Sequence changes in a minibinder against a Mycoplasma feriruminatoris protein adenylyltransferase

The target is a protein adenylyltransferase from Mycoplasma feriruminatoris.

Target sequence: MNDDFIENDYQISLSVKRLLELWDKNLFDKFELGTFKGLSQIHSYMFKDVFNFNGQIRKVNISKNNFMFCLTRYLEQNLKLVDSMKQNTFDQIIDKYIEMNICHPYREGNGRSTRLWLDQILKKQLK

Starting binder: MKIISEEELLEIIFEKLLEKAEEVKETGDYSSASAQFYIQLEEFIKKTNEKTLKSFLRDIFFE

Co-folded model of the target and the binder:
């Protein structure tokens, strides 16, 4: 039983604050758009001092409600495939977002970080 | 500017995942990690209802 993945109230508040900073201060302009590297930049910033694995690709297999996410053996090659996906249309961007979430590259914080990654791509590619 | 609510995004994801599951079944191409996920999803759909499935997708995609 490992509790280092359970955020306390301070850590939850901190991650929310950093999410708002990314958006309000245009820090996204410094991060790579639509790539796993860019996602890692978001995850690292968002979860600094929250998770010790912030920005780091997981080395263990994970599941949620008996659904297995991408196996670590295939994770890096699948992330390269996601990087190569087109992002010129809304439909392409949503497909890319879904594929990145299926990879689920971190121990925790995949949903929150990948949603910001999606929103960054939508903002820059469709406007 | 597009502002997508969490509920709107969930519906889009749900419909795309159903389309992808059908596509994998029709082509028989199970060579990718996403194809393996879609197989698991389709088995889950057979054993549950839409409300439970949408709750699960919220946990996966928005958590």
């Amino acid at each position: 039983m490992n509790d280092d993945f359970i955020e306390n109230d301070y850590q939850i508040s901190l991650s929310v604050k950093r999410l708002l900073e990314l958006w309000d201060k245009n820090l996204f302009d410094k991060f790579e758009l639509g790539t796993f590297k860019g996602l890692s930049q978001i995850h690292s910033y968002m979860f600094k001092d929250v998770f010790n694995f912030n920005g780091q690709i997981r080395k263990v297999n994970i599941s949620k409600n008996n659904f297995m996410f991408c196996l670590t053996r295939y994770l890096e090659q699948n992330l390269k495939l996601v990087d190569s996906m087109k992002q010129n249309t809304f439909d392409q961007i949503i497909d890319k977002y879904i594929e990145m979430n299926i990879c689920h590259p971190y121990r925790e914080g995949n949903g929150r970080s990948t949603r910001l990654w999606l929103d960054q791509i939508l903002k820059k590619q469709l406007k | 500017m597009k502002i997508i609510s969490e509920e709107e995004l969930l519906e889009i994801i749900f419909e795309k995942l159903l389309e992808k599951a059908e596509e994998v079944k029709e082509t028989g191409d199970y060579s990718s990690a996403s194809a393996q996920f879609y197989i698991q999803l389709e088995e889950f759909i057979k054993k549950t209802n839409e409300k439970t499935l949408k709750s699960f997708l919220r946990d996966i995609f928005f958590e």

All structures and binding changes described here come from computational prediction, not measurement.

With F44E/E63N, predicted binding improves over the starting design, and this mutant becomes the reference. Binder E44 packs against target F67, as the phenylalanine did. N63 gives up a salt bridge to target K64 and only grazes K64 and G111, while binder I60 gains contact with F67. That added packing may help, but neither change can be credited alone.

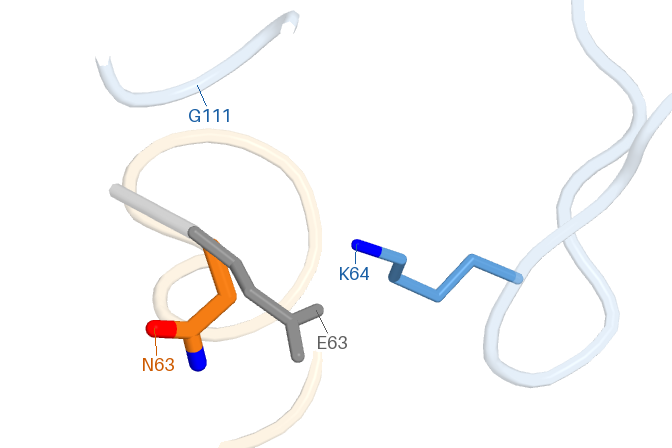
E63N near target K64 and G111, with the old side chain in gray, the new one in orange and target residues in blue. Throughout, dashed lines are the polar contacts of just the one model drawn; the text goes by what most predictions agree on, which may be fewer bonds.

Following K2F/Q40K/F56I, the binder is predicted to bind more strongly, and all three changes enter the reference. Position 2 makes no lasting contact with either side chain. K40 lies against target N66 as well as F67, and the smaller I56 still covers N65 and F67. Binder F37 now reaches target F69, L53 reaches F67, and D59 forms a salt bridge with K64, suggesting a closer fit around this target loop.

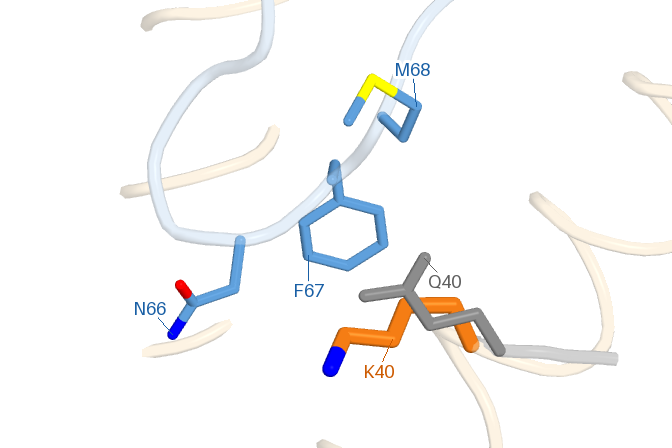
Q40K with target N66, F67 and M68.

With the M1P/E44L mutant, binding is expected to decrease, so the reference stands. At the binder's previously free N-terminus, P1 only brushes target W23. L44 packs on target F67 just as glutamate does, so greater hydrophobicity brings no new partner. The recently gained F37 and L53 contacts and the D59 salt bridge disappear.

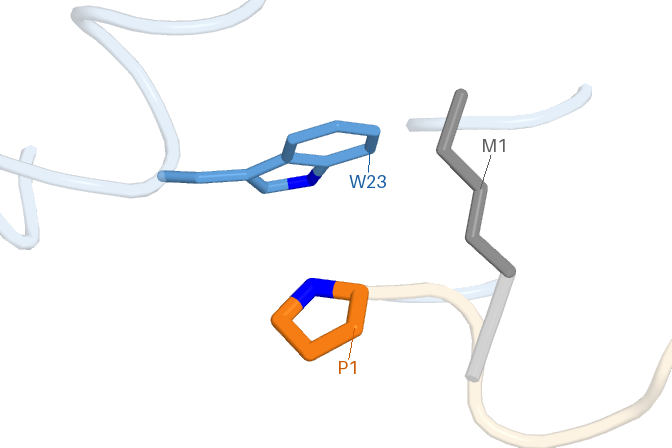
M1P near target W23, with the old binder laid onto the new pose.

Should F37V/F61L be made, predicted recognition of the target deteriorates. In the second helix, V37 retains target I102 but cannot reach F67 or F69. In the third, L61 retains target Y97 but loses I98, N101 and a backbone hydrogen bond. Both smaller side chains probably leave hydrophobic surface uncovered, and the mutant is discarded.

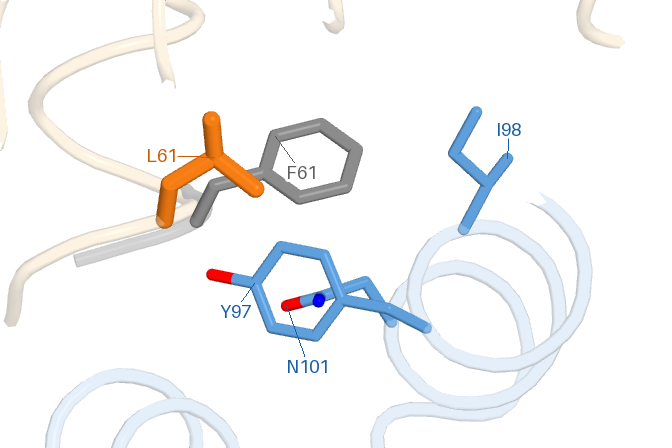
F61L with target Y97, I98 and N101.

I60Y/F61Y greatly weakens predicted affinity and is not retained. Both tyrosines keep the target partners of the residues they replace, and Y60 adds a hydrogen bond to the backbone of target K64. Binder I56 loses target F67, but the contacts hardly explain so large a drop. The extra bulk or the burial of a hydroxyl may be costly.

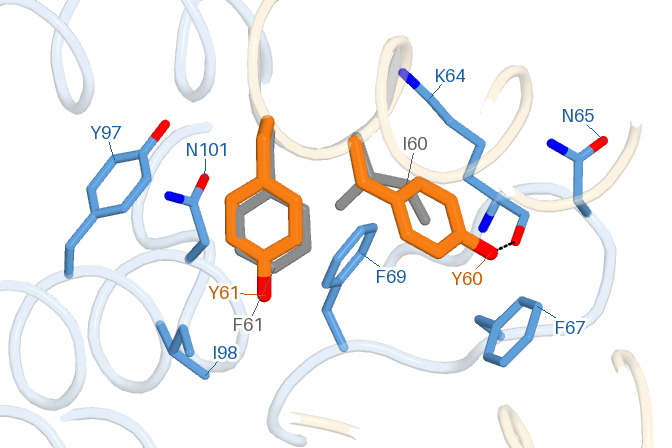
I60Y/F61Y with target K64, F67, F69, Y97, I98 and N101.

Introducing M1F/Y38R lowers predicted binding, leaving the reference unchanged. F1 finds a contact with target K123. R38 turns a hydrogen bond with target E99 into a salt bridge but gives up the tyrosine's packing on I102, and binder K20 loses its salt bridge to target D95. Charge pairing may be a poor substitute for a ring that serves both polar and nonpolar neighbors.

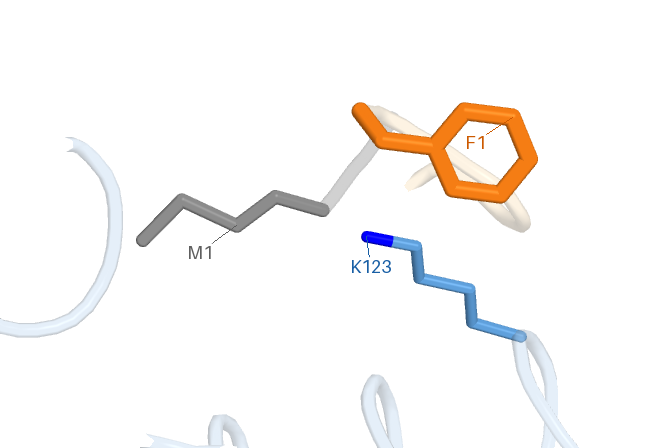
M1F near target K123, with the old binder laid onto the new pose.

For F2M/F61R, predicted binding falls far below the reference. Position 2 stays out of steady contact. R61 abandons target Y97, I98 and N101 and lies against G111, close to the like charge of R112. Lost aromatic packing and repulsion are the likely causes, and the mutant is dropped.

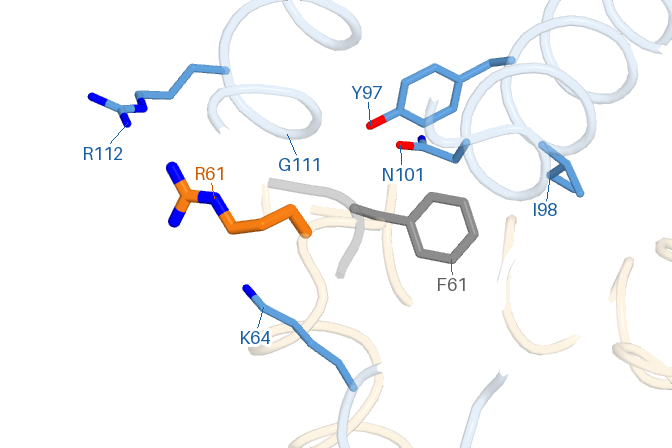
F61R with target Y97, I98, N101, G111 and R112.

Following E44F/F62E, the binder is predicted to bind much more weakly, and neither change is kept. The restored F44 contacts target F67, as glutamate does. Binder F62 had rested against target R115, and E62 forms a salt bridge with it instead, while binder I4 loses target F90. An exposed ion pair may be worth less than a ring lying against the arginine, although the reversal at 44 could also contribute.

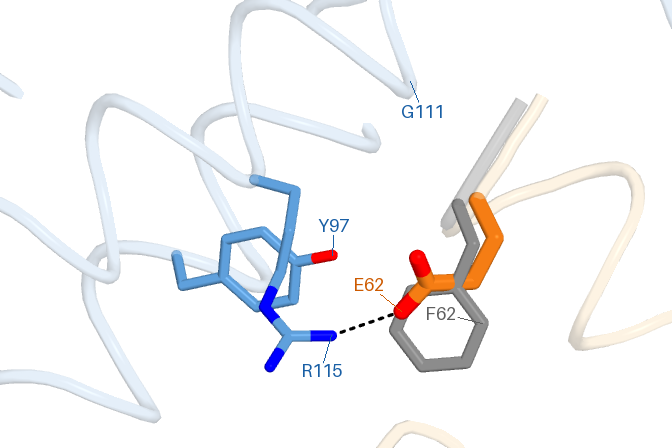
F62E with target Y97, G111 and R115.

With L9R/E44R, binding is expected to decrease, and the reference again stands. In the first helix, L9 had packed among target Y97, R115 and L118. R9 trades all three for a salt bridge to D119, and binder I4 loses its backbone hydrogen bond to R115. R44 adds a hydrogen bond to the backbone of target N65, but the new polar contacts apparently fail to offset the vacated leucine site.

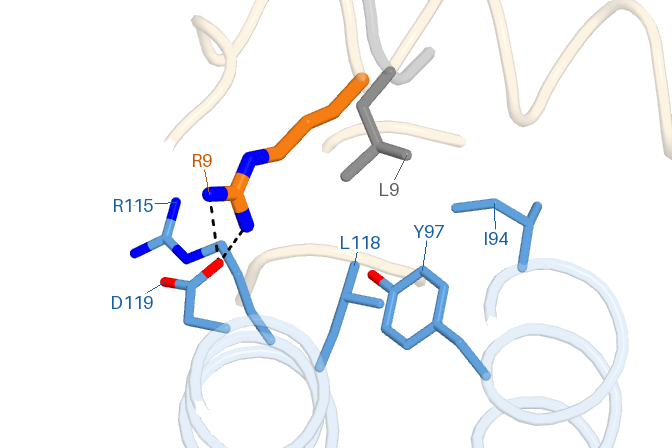
L9R with target Y97, R115, L118 and D119.

Should F37W/F62Y be made, predicted recognition deteriorates, so these changes are set aside. W37 holds target F67 and I102 but not F69. Y62 only skims target R115 and its neighbors, where phenylalanine had packed. Enlarging these rings seems to loosen the fit.

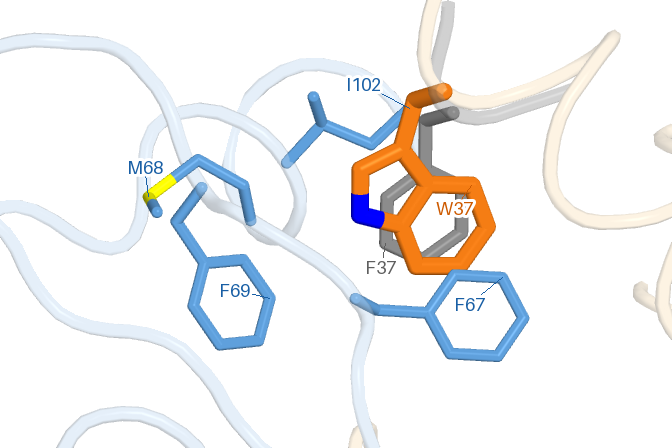
F37W with target F67, M68, F69 and I102.

Y38W/K40E sharply weakens predicted affinity and is rejected. W38 adds packing on target I98 but, lacking the tyrosine hydroxyl, loses the hydrogen bond to E99. E40 reverses the charge and keeps target F67 without N66. Either loss of a polar partner could matter.

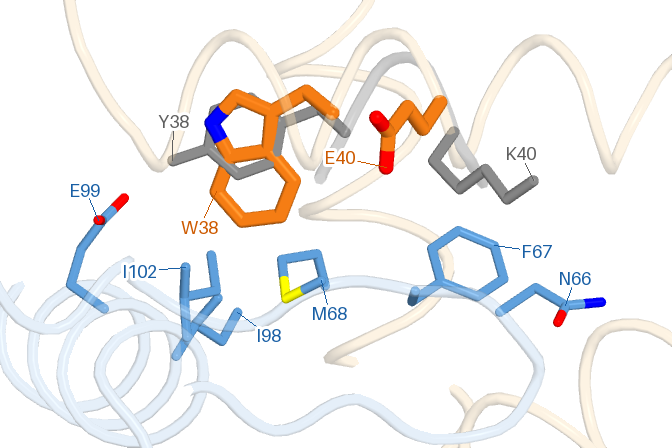
Y38W/K40E with target N66, F67, I98, E99 and I102.

Introducing K16R/K40Q leaves predicted binding about level, and the reference is retained. K16 had paired with target D91 and D95 and packed on I94 and I98, whereas R16 keeps just D95 and I98. Q40 preserves both target N66 and F67. The F37 contact with target F69 and the L53 contact with F67 vanish here too, so their loss alone probably does not explain the weaker mutants.

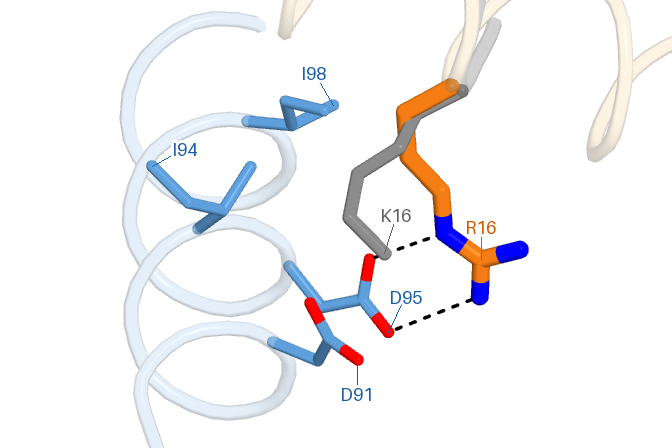
K16R with target D91, I94, D95 and I98.

For K16Q/K40I, predicted binding declines, and the mutant is not adopted. Neutral Q16 offers target D95 a hydrogen bond in place of a salt bridge, and branched I40 contacts target F67 but not N66. Comparison with K16R/K40Q suggests that a positive charge at 16, a long polar side chain at 40, or both are useful.

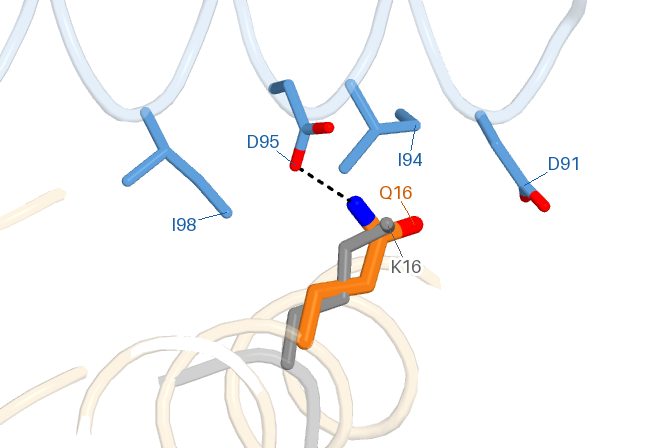
K16Q with target D91, I94, D95 and I98.

Following L41I/D59Q, the binder is predicted to bind about as strongly as before, so the reference stays. I41 packs on target F67 as leucine does. Q59 loses the salt bridge and packing with target K64 but keeps the backbone hydrogen bond, suggesting that this ion pair is dispensable.

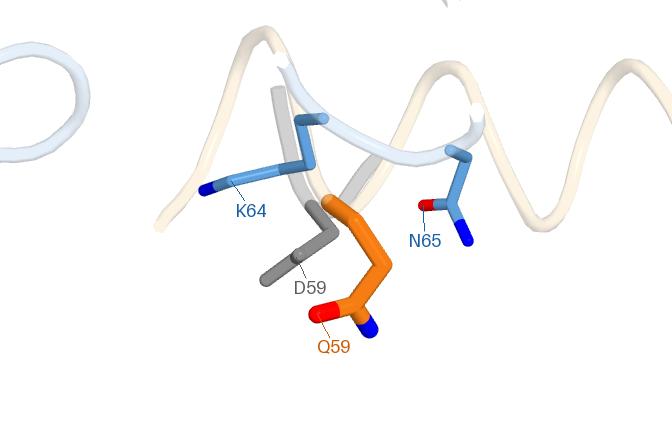
D59Q with target K64 and N65.

With K16R/L41A, binding is expected to increase, and this mutant becomes the reference. R16 again engages target D95 and I98, binder I12 regains target I94, and even the small A41 contacts F67. Since K16R gave no gain alongside K40Q, alanine may help by relieving crowding near F67, but no mutant isolates it.

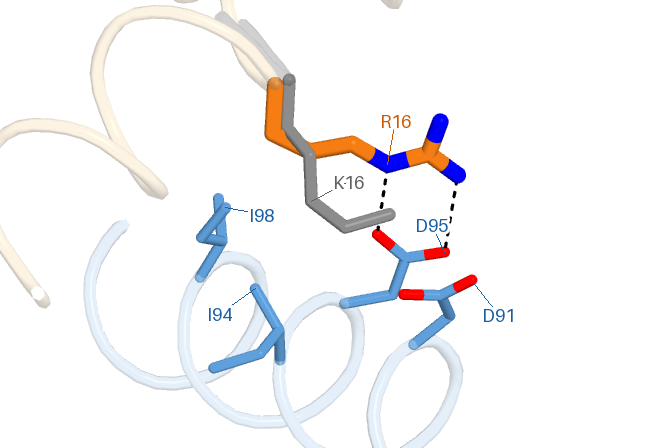
K16R with target D91, I94, D95 and I98.

Should K40L/L53Q be made, predicted recognition deteriorates steeply, and the new reference holds. L40 loses target N66, as glutamate and isoleucine did, and polar Q53 leaves target F67. Binder D59 and I60 also stop packing on target K64, consistent with a looser hold on the whole loop.

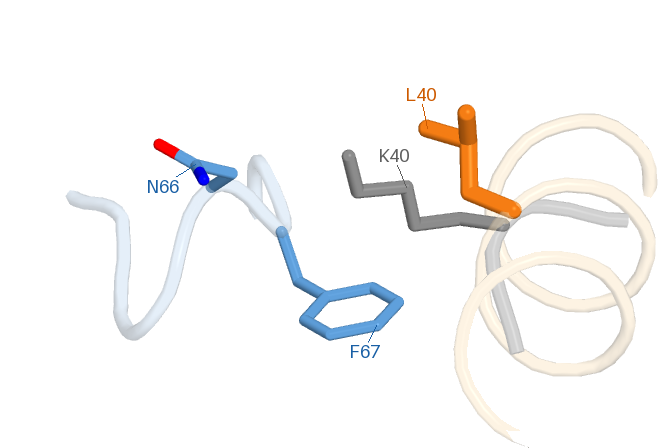
K40L with target N66 and F67.

S34Q/F62W weakens predicted affinity and is discarded. Q34 keeps the serine's hydrogen bond to target E99 and adds packing on E99 and I102. W62 makes only glancing contact near target R115, as F62 does in this reference. The cost may lie elsewhere, since binder K20 loses its salt bridge to target D95 and N63 its backbone hydrogen bond to R112.

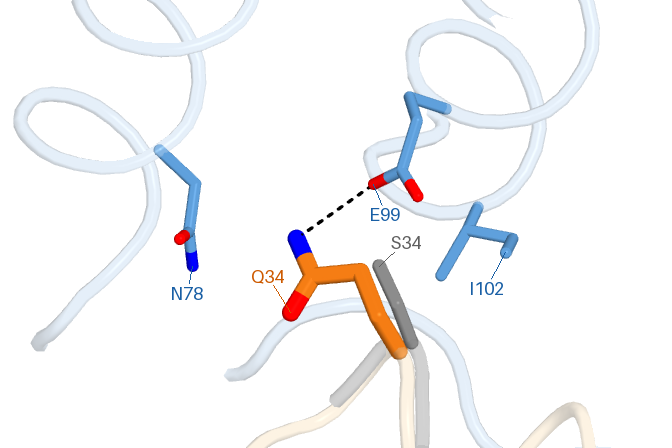
S34Q with target N78, E99 and I102.

Introducing R16K/S34K leaves predicted binding essentially intact, and the reference is unchanged. K16 recovers target D91 and I94. K34 forms a salt bridge with target E99 and packs on I102, but binder Y38 loses its hydrogen bond to E99, so one partner may simply displace another.

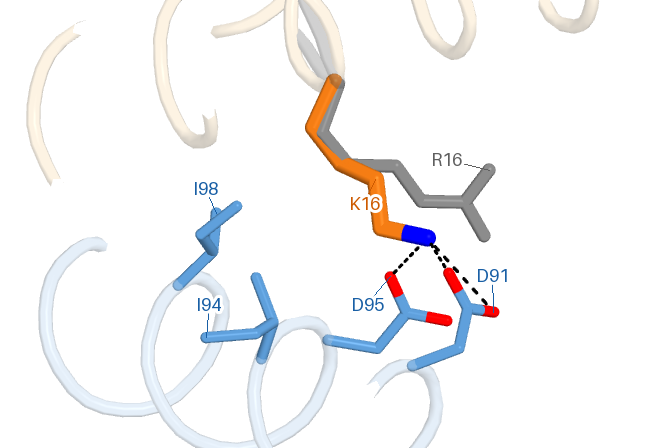
R16K with target D91, I94, D95 and I98.

The best design overall is K2F/K16R/Q40K/L41A/F44E/F56I/E63N, which has a confidently modelled interface and is predicted to bind far better than the start.

Final binder: MFIISEEELLEIIFERLLEKAEEVKETGDYSSASAQFYIKAEEEIKKTNEKTLKSILRDIFFN

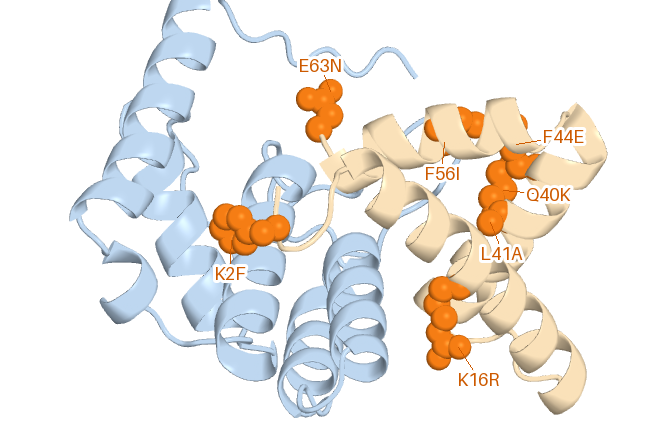
The final complex, with the target in pale blue, the binder in pale orange and side chains that differ from the start as orange spheres.

The predictions favor a binder that covers two target surfaces with closely fitted nonpolar side chains. Around the loop bearing target F67 and F69, they favor binder F37, L53, I56 and I60, with room for alanine at 41 and a long polar residue at 40 that also reaches target N66. On the target helices, they favor binder F61 against Y97, I98 and N101, L9 among Y97, R115 and L118, and I4 and I12 against F90. At the acidic edge, they favor lysine or arginine at 16 facing target D95, and tyrosine at 38 spanning E99 and I102.

Because every mutant combines changes, these preferences remain inferences. The predictions disfavor smaller or larger replacements for binder F37 and F61, substitutions for F62, acidic or branched hydrophobic residues at 40, and positive charge beside target R112. Mutants that exchange hydrophobic packing for a new salt bridge, as at binder positions 9, 38 and 62, are all predicted to bind more weakly.